Target, an antibiotic biosynthesis monooxygenase from an Acidimicrobiaceae bacterium: MITVIARWVADEGKDGELESLLGQLAVASRSEKGCIAYQPLRHKEEKNVFAICEQYVDEDAFEDHKNSSHFQELVIARALPLLAERQVDVFSNI

Starting binder, a nanobody of 119 residues: QVQLQESGGGLVQAGGSLRLSCAASGTISDSDYIGWYRQAPGKQREWVAGIIGSDRTYYADFVKGRFTISRDNAKNTVFLQMNSLKPEDTAVYYCNRFSFSGSSPTSPWGKGTQVTVSS

Here is the predicted structure of the unmutated complex.
Amino acid sequence: MITVIARWVADEGKDGELESLLGQLAVASRSEKGCIAYQPLRHKEEKNVFAICEQYVDEDAFEDHKNSSHFQELVIARALPLLAERQVDVFSNI
Amino acid sequence: QVQLQESGGGLVQAGGSLRLSCAASGTISDSDYIGWYRQAPGKQREWVAGIIGSDRTYYADFVKGRFTISRDNAKNTVFLQMNSLKPEDTAVYYCNRFSFSGSSPTSPWGKGTQVTVSS
Repeated sequence: MITVIARWVADEGKDGELESLLGQLAVASRSEKGCIAYQPLRHKEEKNVFAICEQYVDEDAFEDHKNSSHFQELVIARALPLLAERQVDVFSNI
Repeated sequence: QVQLQESGGGLVQAGGSLRLSCAASGTISDSDYIGWYRQAPGKQREWVAGIIGSDRTYYADFVKGRFTISRDNAKNTVFLQMNSLKPEDTAVYYCNRFSFSGSSPTSPWGKGTQVTVSS
């Protein structure tokens, strides 16, 4: 089991659009066979700062997520252009 | 940490061609995504094309076969071949990297390279 923590910072004025995209991405990602959890989060104080807490059964399941049509459509084509910054960390569960 | 630098922009007449380069400071992993984006003055940054590895390529609908993304044999440069250029392609073009395997550092946008297409 692996956990992925992503931190995405929206460009000024793009936080509403990013939040909407993350909602769509969460619905689509939760339908993946190997996706255990997919939870977008909004920072309580910094309106443009978001996180995504993701869990997958194994590394192959995470690879399937990255190769999915919804990843291409929602992350690559739509979300990335809205971001000022991004960081992704991958963890093995203890 | 791999850093990216855009080059190859310039002034070209409509119907012309340009080849943009995204040069990395080191080898880009086969699991990394490299994307080209563009931003015209006063407009949102928009996705143009992307590549994962050497041959998994993706294009925005407005490209319509005019642009080709590719990667060199040393895996440290990604190219955007732009053909049949139109005035609406005028923008600053940026590349950015997304690591799909392991941890990635923060990936801010670079200075970009200006493409100007005259009518």

The site joins a helical surface, which carries the target's hydrophobic Phe71, Ile76 and Leu80, to a strand running through its Ala84, Glu85 and Arg86. The nanobody meets it with framework residues and all three binding loops, CDR1 to CDR3. Numbering is sequential along each chain and follows no antibody scheme.

All structures and binding changes here are computed predictions, not measurements. Each step makes substitutions in the template, meaning the best binder so far.

## Step 1: Position 103

Problem: Does asparagine in place of Ser103, in CDR3, cost any predicted binding?

Solution: Yes, predicted binding drops, and the template keeps serine. Ser103 only grazes target Val88, Asp89 and Val90, and the variant cannot be placed reliably on the target. Such light contacts do not explain the loss.

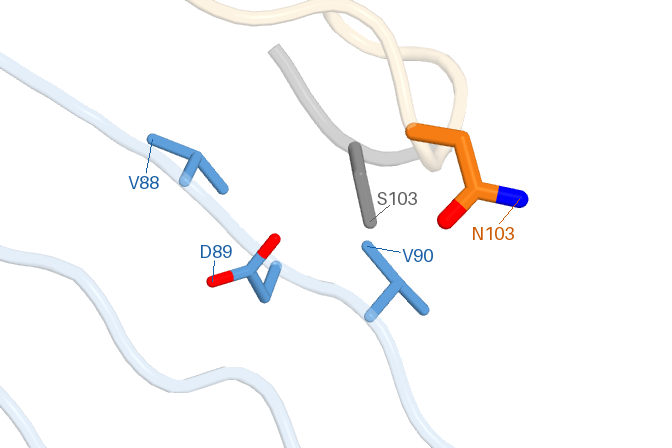
Asparagine (orange) in place of Ser103 (gray), overlaid on the template's pose, with target Val88, Asp89 and Val90 in blue. Here and below, any dashes link polar atoms that lie close in one sampled model; some don't hold up in repeat predictions, and the text doesn't count them.

## Step 2: Positions 98, 100 and 104

Problem: CDR3 receives tyrosine in place of Phe98, isoleucine in place of Phe100 and phenylalanine in place of Ser104. Is this an improvement or a liability?

Solution: It is a large predicted liability and is dropped. In the template, Phe98 lies against target Phe71, Leu80, Arg86 and Val88, Phe100 against target Lys66 and Phe71, and Ser104 pairs its backbone with target Val88. The variant has no dependable pose, and no single substitution can be blamed.

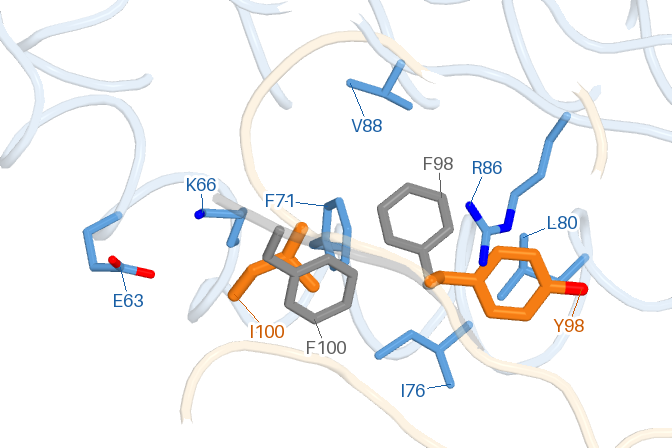
Tyrosine in place of Phe98 and isoleucine in place of Phe100, overlaid on the template's pose near target Lys66, Phe71, Leu80 and Arg86.

## Step 3: Position 106

Problem: Determine whether predicted binding rises with isoleucine in place of Thr106, in CDR3.

Solution: No, it is predicted to fall sharply, so threonine stays. Thr106 rests against target Glu85. Isoleucine keeps the branched shape but is larger and lacks the hydroxyl, which may suit this polar strand poorly. Its own contacts are uncertain.

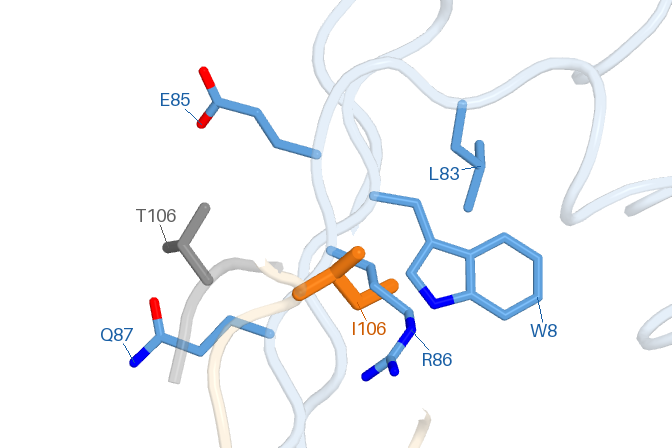
Isoleucine in place of Thr106, overlaid on the template's pose beside target Glu85, Arg86 and Gln87.

## Step 4: Position 56

Problem: Is there a cost to tyrosine in place of Arg56, in CDR2?

Solution: Yes, much predicted binding is lost, and arginine stays. Arg56 hydrogen-bonds to target Asn67. A rigid, neutral ring may be unable to match arginine's flexible reach, though the variant gives no trustworthy pose to check.

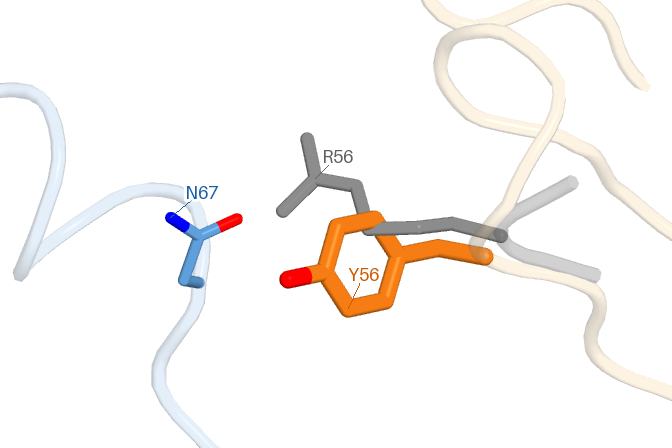
Tyrosine in place of Arg56, with target Asn67.

## Step 5: Position 106

Problem: Does serine in place of Thr106 improve predicted binding, or is it a liability?

Solution: Neither; the prediction is about level, and the template is unchanged. Where threonine leans on target Glu85, serine lies against target Arg86 and hydrogen-bonds to its backbone. Binder Arg45 loses its bond to the backbone of target Leu83. A small hydroxyl side chain appears sufficient here.

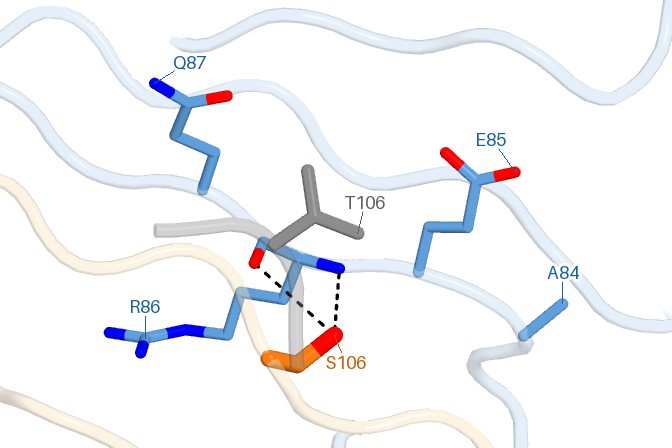
Serine in place of Thr106, along target Ala84 to Gln87.

## Step 6: Position 106

Problem: Determine whether predicted binding rises with lysine in place of Thr106.

Solution: No, modelled binding falls, and threonine stays. Lysine forms a salt bridge with target Asp11 and bonds to the backbone of target Leu83 and Ala84. However, the pose shifts, and binder Arg45 loses its own links to Asp11 and Leu83. Binder Arg56 gains a salt bridge with target Glu63 but nears the like charge of target Lys66. Lysine seems largely to take over partners that were already engaged.

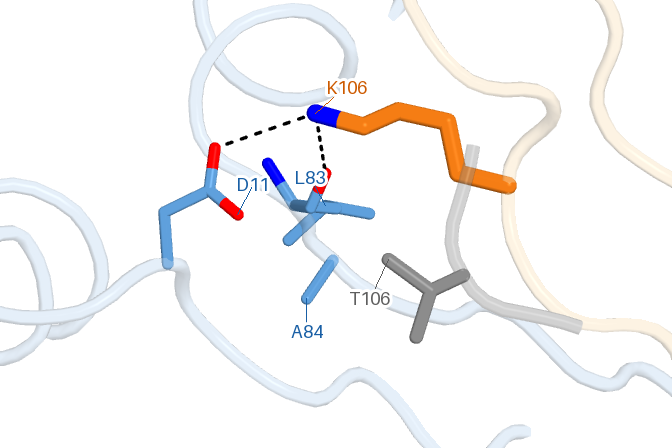
Lysine in place of Thr106, with the template overlaid on the new pose near target Asp11, Leu83 and Ala84.

## Step 7: Position 101

Problem: Does aspartate in place of Ser101, in CDR3, cost anything?

Solution: No, it gains predicted binding and enters the template. Serine brushes target Glu63 and Lys66, and aspartate sits just as lightly by target Phe62, Lys66, Val88 and Val90. Nearby, binder Ser99 gains a backbone hydrogen bond to target Arg86, and binder Phe100 settles against target Leu80 and Arg86, although framework Tyr37 and Arg45 lose contacts. The gain may reflect a resettled loop, or a negative charge near Lys66.

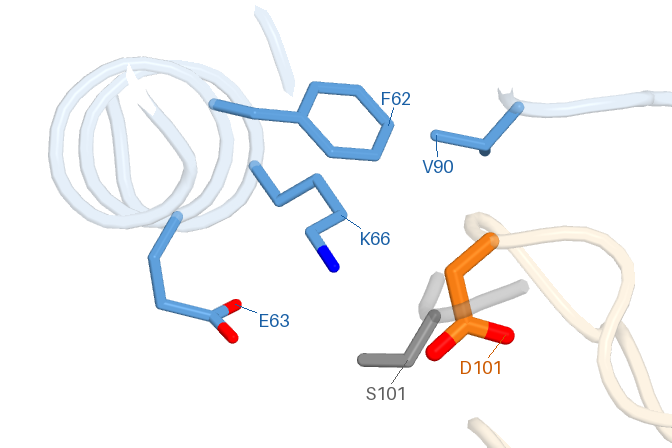
Aspartate in place of Ser101, with target Phe62, Glu63, Lys66 and Val90.

## Step 8: Position 98

Problem: Is tyrosine in place of Phe98, on its own, an improvement or a liability?

Solution: It is a severe predicted liability, so phenylalanine stays. In this template Phe98 presses against target Leu80. Tyrosine adds only a hydroxyl, yet no reliable pose emerges. The hydrophobic patch plausibly offers that group neither room nor a partner.

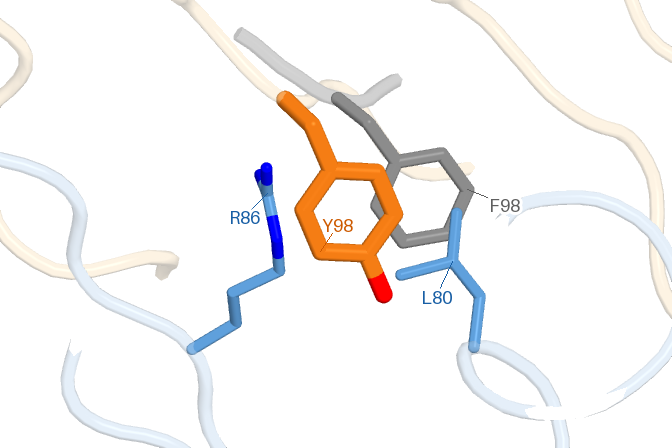
Tyrosine in place of Phe98, with target Leu80 and Arg86.

## Step 9: Position 33

Problem: Determine whether predicted binding rises with isoleucine in place of Tyr33, in CDR1.

Solution: Yes, it is predicted to rise, and Ile33 joins Asp101 in the template. Tyrosine contacts target Ile76, while isoleucine reaches both Ile76 and Phe71. The pose shifts, returning binder Tyr37 to target Leu80 and letting binder Asn96 and Arg97 hydrogen-bond to target Arg86, as some other contacts lapse. A compact, nonpolar side chain probably fits this helical surface more closely.

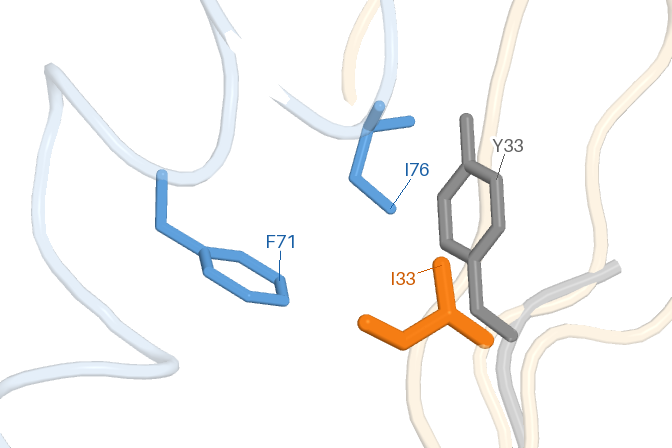
Isoleucine in place of Tyr33, with target Phe71 and Ile76.

## Step 10: Position 108

Problem: Does leucine in place of Pro108, in CDR3, carry a cost?

Solution: Yes, a heavy one in predicted binding, and proline stays. Pro108 sits against target Ala84, whereas the variant's placement is uncertain. Proline restricts the backbone, so it may hold the end of the loop in a shape that leucine cannot maintain.

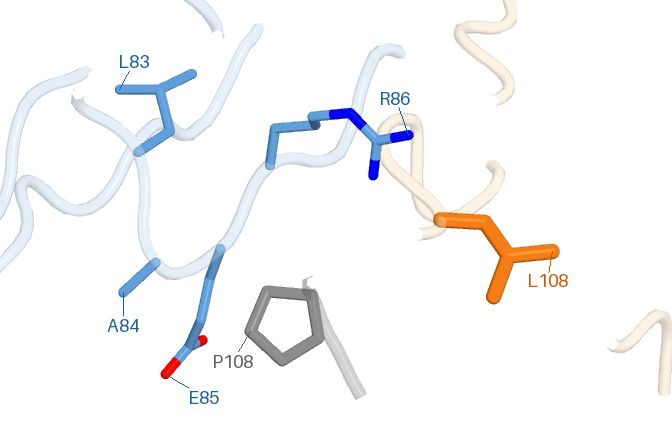
Leucine in place of Pro108, overlaid on the template's pose along target Leu83 to Arg86.

## Step 11: Positions 58, 100 and 105

Problem: CDR2 takes glutamine in place of Tyr58, while CDR3 takes leucine in place of Phe100 and valine in place of Pro105. Does the set help or hurt?

Solution: Neither; it is predicted to be about neutral and is not kept. Glutamine preserves the contact with target Gln72. Leucine holds target Phe62 and Lys66 but gives up Phe71 and Val88, and valine only skims target Arg86, where proline rested. Unless the substitutions offset one another, position 100 may not need a ring.

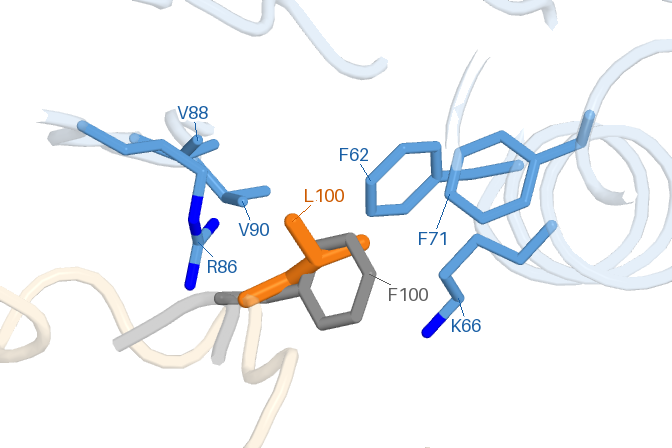
Leucine in place of Phe100, with target Phe62, Lys66, Phe71 and Val88.

## Step 12: Position 100

Problem: Determine whether predicted binding rises with aspartate in place of Phe100.

Solution: Yes, modelled binding rises, and Asp100 enters the template. Aspartate gives up the ring's contacts with target Phe71 and Val88, keeps Phe62 and forms a salt bridge with Lys66. Binder Gln44 and Arg45 gain contacts with target Lys14 and Pro81 respectively, while binder Asn96 and Arg97 release target Arg86. Pairing with the lysine's charge appears to be worth more than the lost hydrophobic contact.

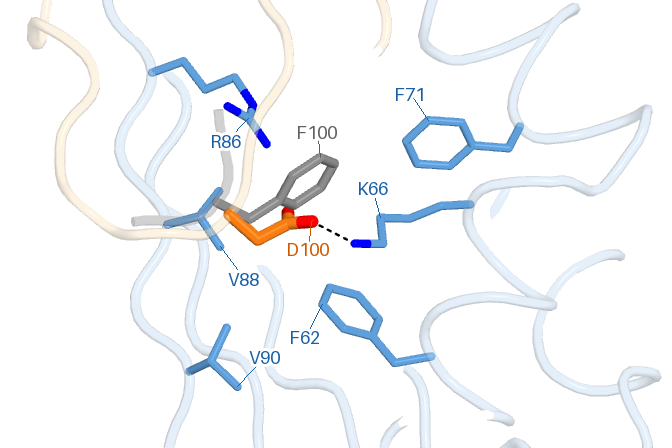
Aspartate in place of Phe100, with target Phe62, Lys66, Phe71 and Arg86.

## Step 13: Positions 99, 105 and 106

Problem: Is there a cost to combining glycine in place of Ser99, valine in place of Pro105 and isoleucine in place of Thr106?

Solution: Yes, predicted binding is lost, and the template stands. Ser99 and Thr106 both make backbone hydrogen bonds to target Arg86, and Thr106 also bonds to target Gln87. All three new residues merely brush the strand. A looser hold there is a likely cause, but this step cannot divide the blame.

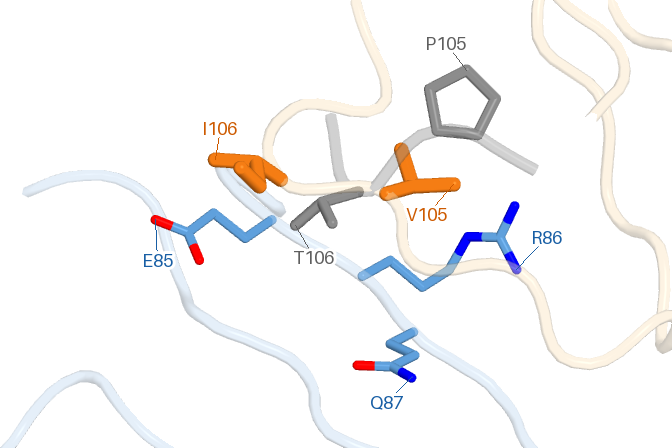
Valine in place of Pro105 and isoleucine in place of Thr106, with target Glu85, Arg86 and Gln87.

## Step 14: Position 105

Problem: Does arginine in place of Pro105 improve predicted binding, or is it a liability?

Solution: It is a predicted liability, so proline stays. Both residues make only glancing contact near target Arg86, which leaves the result unexplained. Lost loop stiffness and repulsion between the arginines are possibilities.

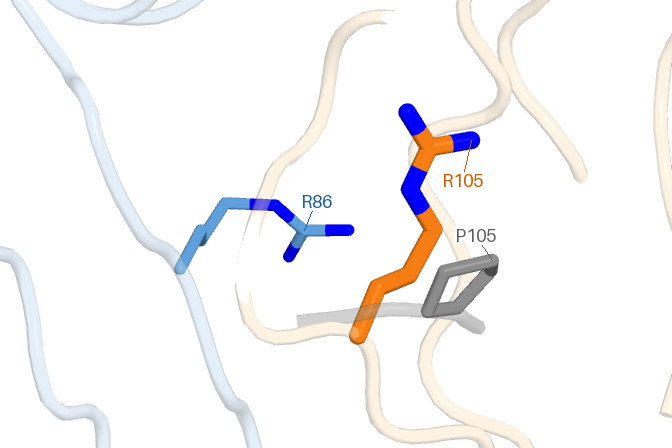
Arginine in place of Pro105, with target Arg86.

## Step 15: Position 106

Problem: Determine whether isoleucine in place of Thr106, alone on the current template, raises predicted binding.

Solution: No, predicted binding falls steeply, and threonine stays. Threonine pairs backbones with target Arg86 and hydrogen-bonds to target Gln87. Isoleucine instead pairs with target Ala84 and lies along Leu83 to Glu85. The pose shifts, and binder Tyr37 loses target Ile76 and Leu80. Together with steps 3, 5 and 6, this suggests that a small polar residue keeps the loop aligned on the strand.

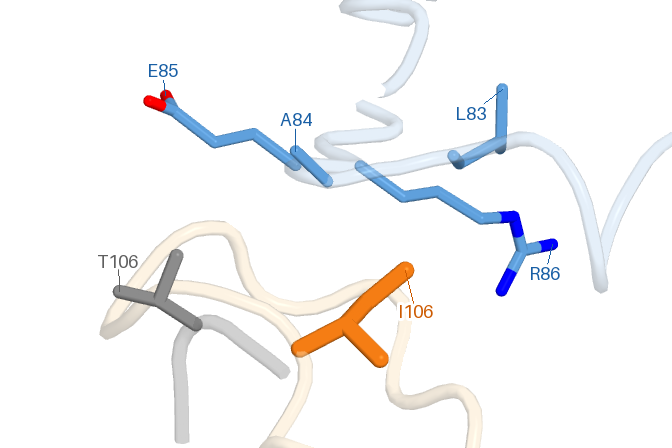
Isoleucine in place of Thr106, with the template overlaid on the new pose along target Leu83 to Arg86.

## Step 16: Position 100

Problem: Does proline in place of Asp100 cost anything?

Solution: Yes, the predicted loss is large, and aspartate stays. Proline touches target Lys66 but cannot form the salt bridge, and it loses target Phe62. Neighboring binder Ser99 also loses its backbone bond to target Arg86. Despite some new contacts elsewhere, the missing charge and constrained backbone probably both hurt.

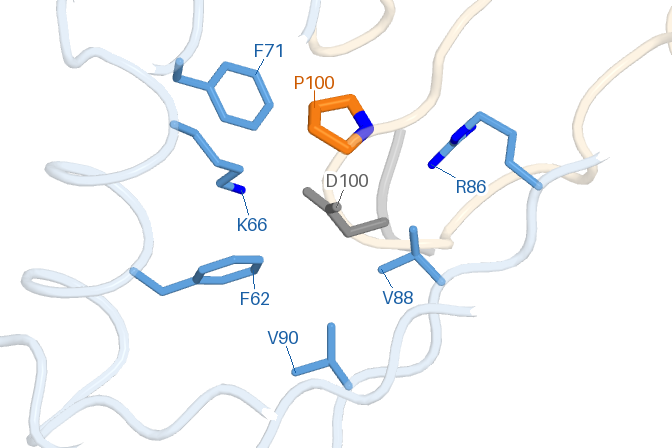
Proline in place of Asp100, with target Phe62, Lys66 and Arg86.

## Step 17: Position 52

Problem: Is valine in place of Ile52, in CDR2, a help or a liability?

Solution: Neither; predicted binding stays about flat, and the template is unchanged. Isoleucine scarcely reaches target Asn67, and the shorter valine makes no consistent contact, so there seems to be little to lose.

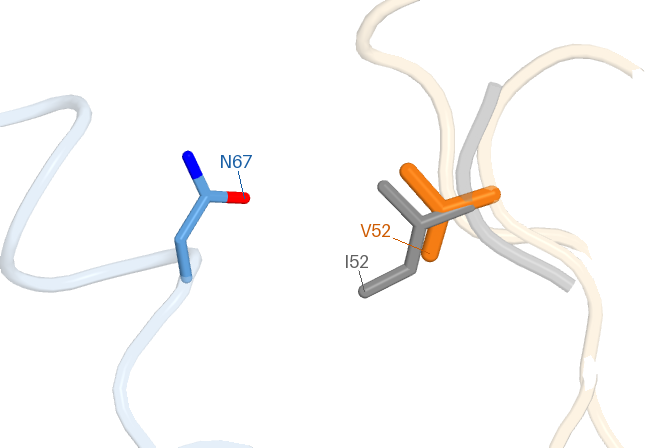
Valine in place of Ile52, with target Asn67.

## Step 18: Positions 52, 58 and 103

Problem: Determine whether predicted binding rises with lysine in place of Ile52, phenylalanine in place of Tyr58 and asparagine in place of Ser103.

Solution: Yes, it is predicted to rise, and all three enter the template. Lysine forms a salt bridge with target Glu63 and a hydrogen bond to target Asn67, which isoleucine only grazed. Phenylalanine rests on target Gln72 as tyrosine did, and neither residue at 103 has a stable target contact. The new contacts belong to lysine, but its contribution is not isolated.

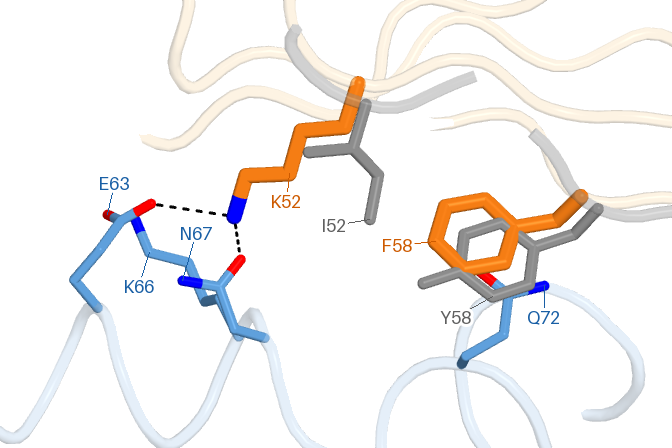
Lysine in place of Ile52 and phenylalanine in place of Tyr58, with target Glu63, Lys66, Asn67 and Gln72.

## The resulting design

The best design is that of step 18, predicted to bind far better than the start. It carries Ile33, Lys52, Phe58, Asp100, Asp101 and Asn103.

Its sequence: QVQLQESGGGLVQAGGSLRLSCAASGTISDSDIIGWYRQAPGKQREWVAGIKGSDRTFYADFVKGRFTISRDNAKNTVFLQMNSLKPEDTAVYYCNRFSDDGNSPTSPWGKGTQVTVSS

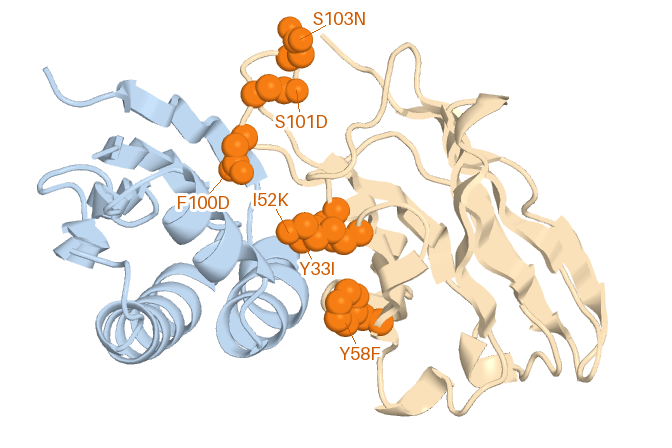
The whole final complex, with the target pale blue, the binder pale orange and side chains that differ from the start as orange spheres.

## What this target wants

On the target's hydrophobic patch of Phe71, Val75, Ile76 and Leu80, the predictions favor nonpolar binder side chains: isoleucine at 33 and phenylalanine at 98, each preferred to tyrosine. Framework Tyr37, Trp47 and Trp109 extend this surface, and framework Arg45 pairs with target Asp11, though none of these is tested by substitution.

Around the patch, they favor complementary charge. Binder Asp100 bridges target Lys66 and Arg86 in the final model, and aspartate is also preferred to serine at 101. Binder Arg56 bonds to target Asn67, and binder Lys52, favored as part of a group, reaches target Glu63 and Asn67.

Along the target's strand, they favor backbone hydrogen bonds to Arg86 from binder positions 99 and 106, with threonine or serine at 106 and proline retained at 105 and 108. The substitutions they argue against most clearly are tyrosine at 56 or 98, proline at 100, arginine at 105, isoleucine or lysine at 106, and leucine at 108.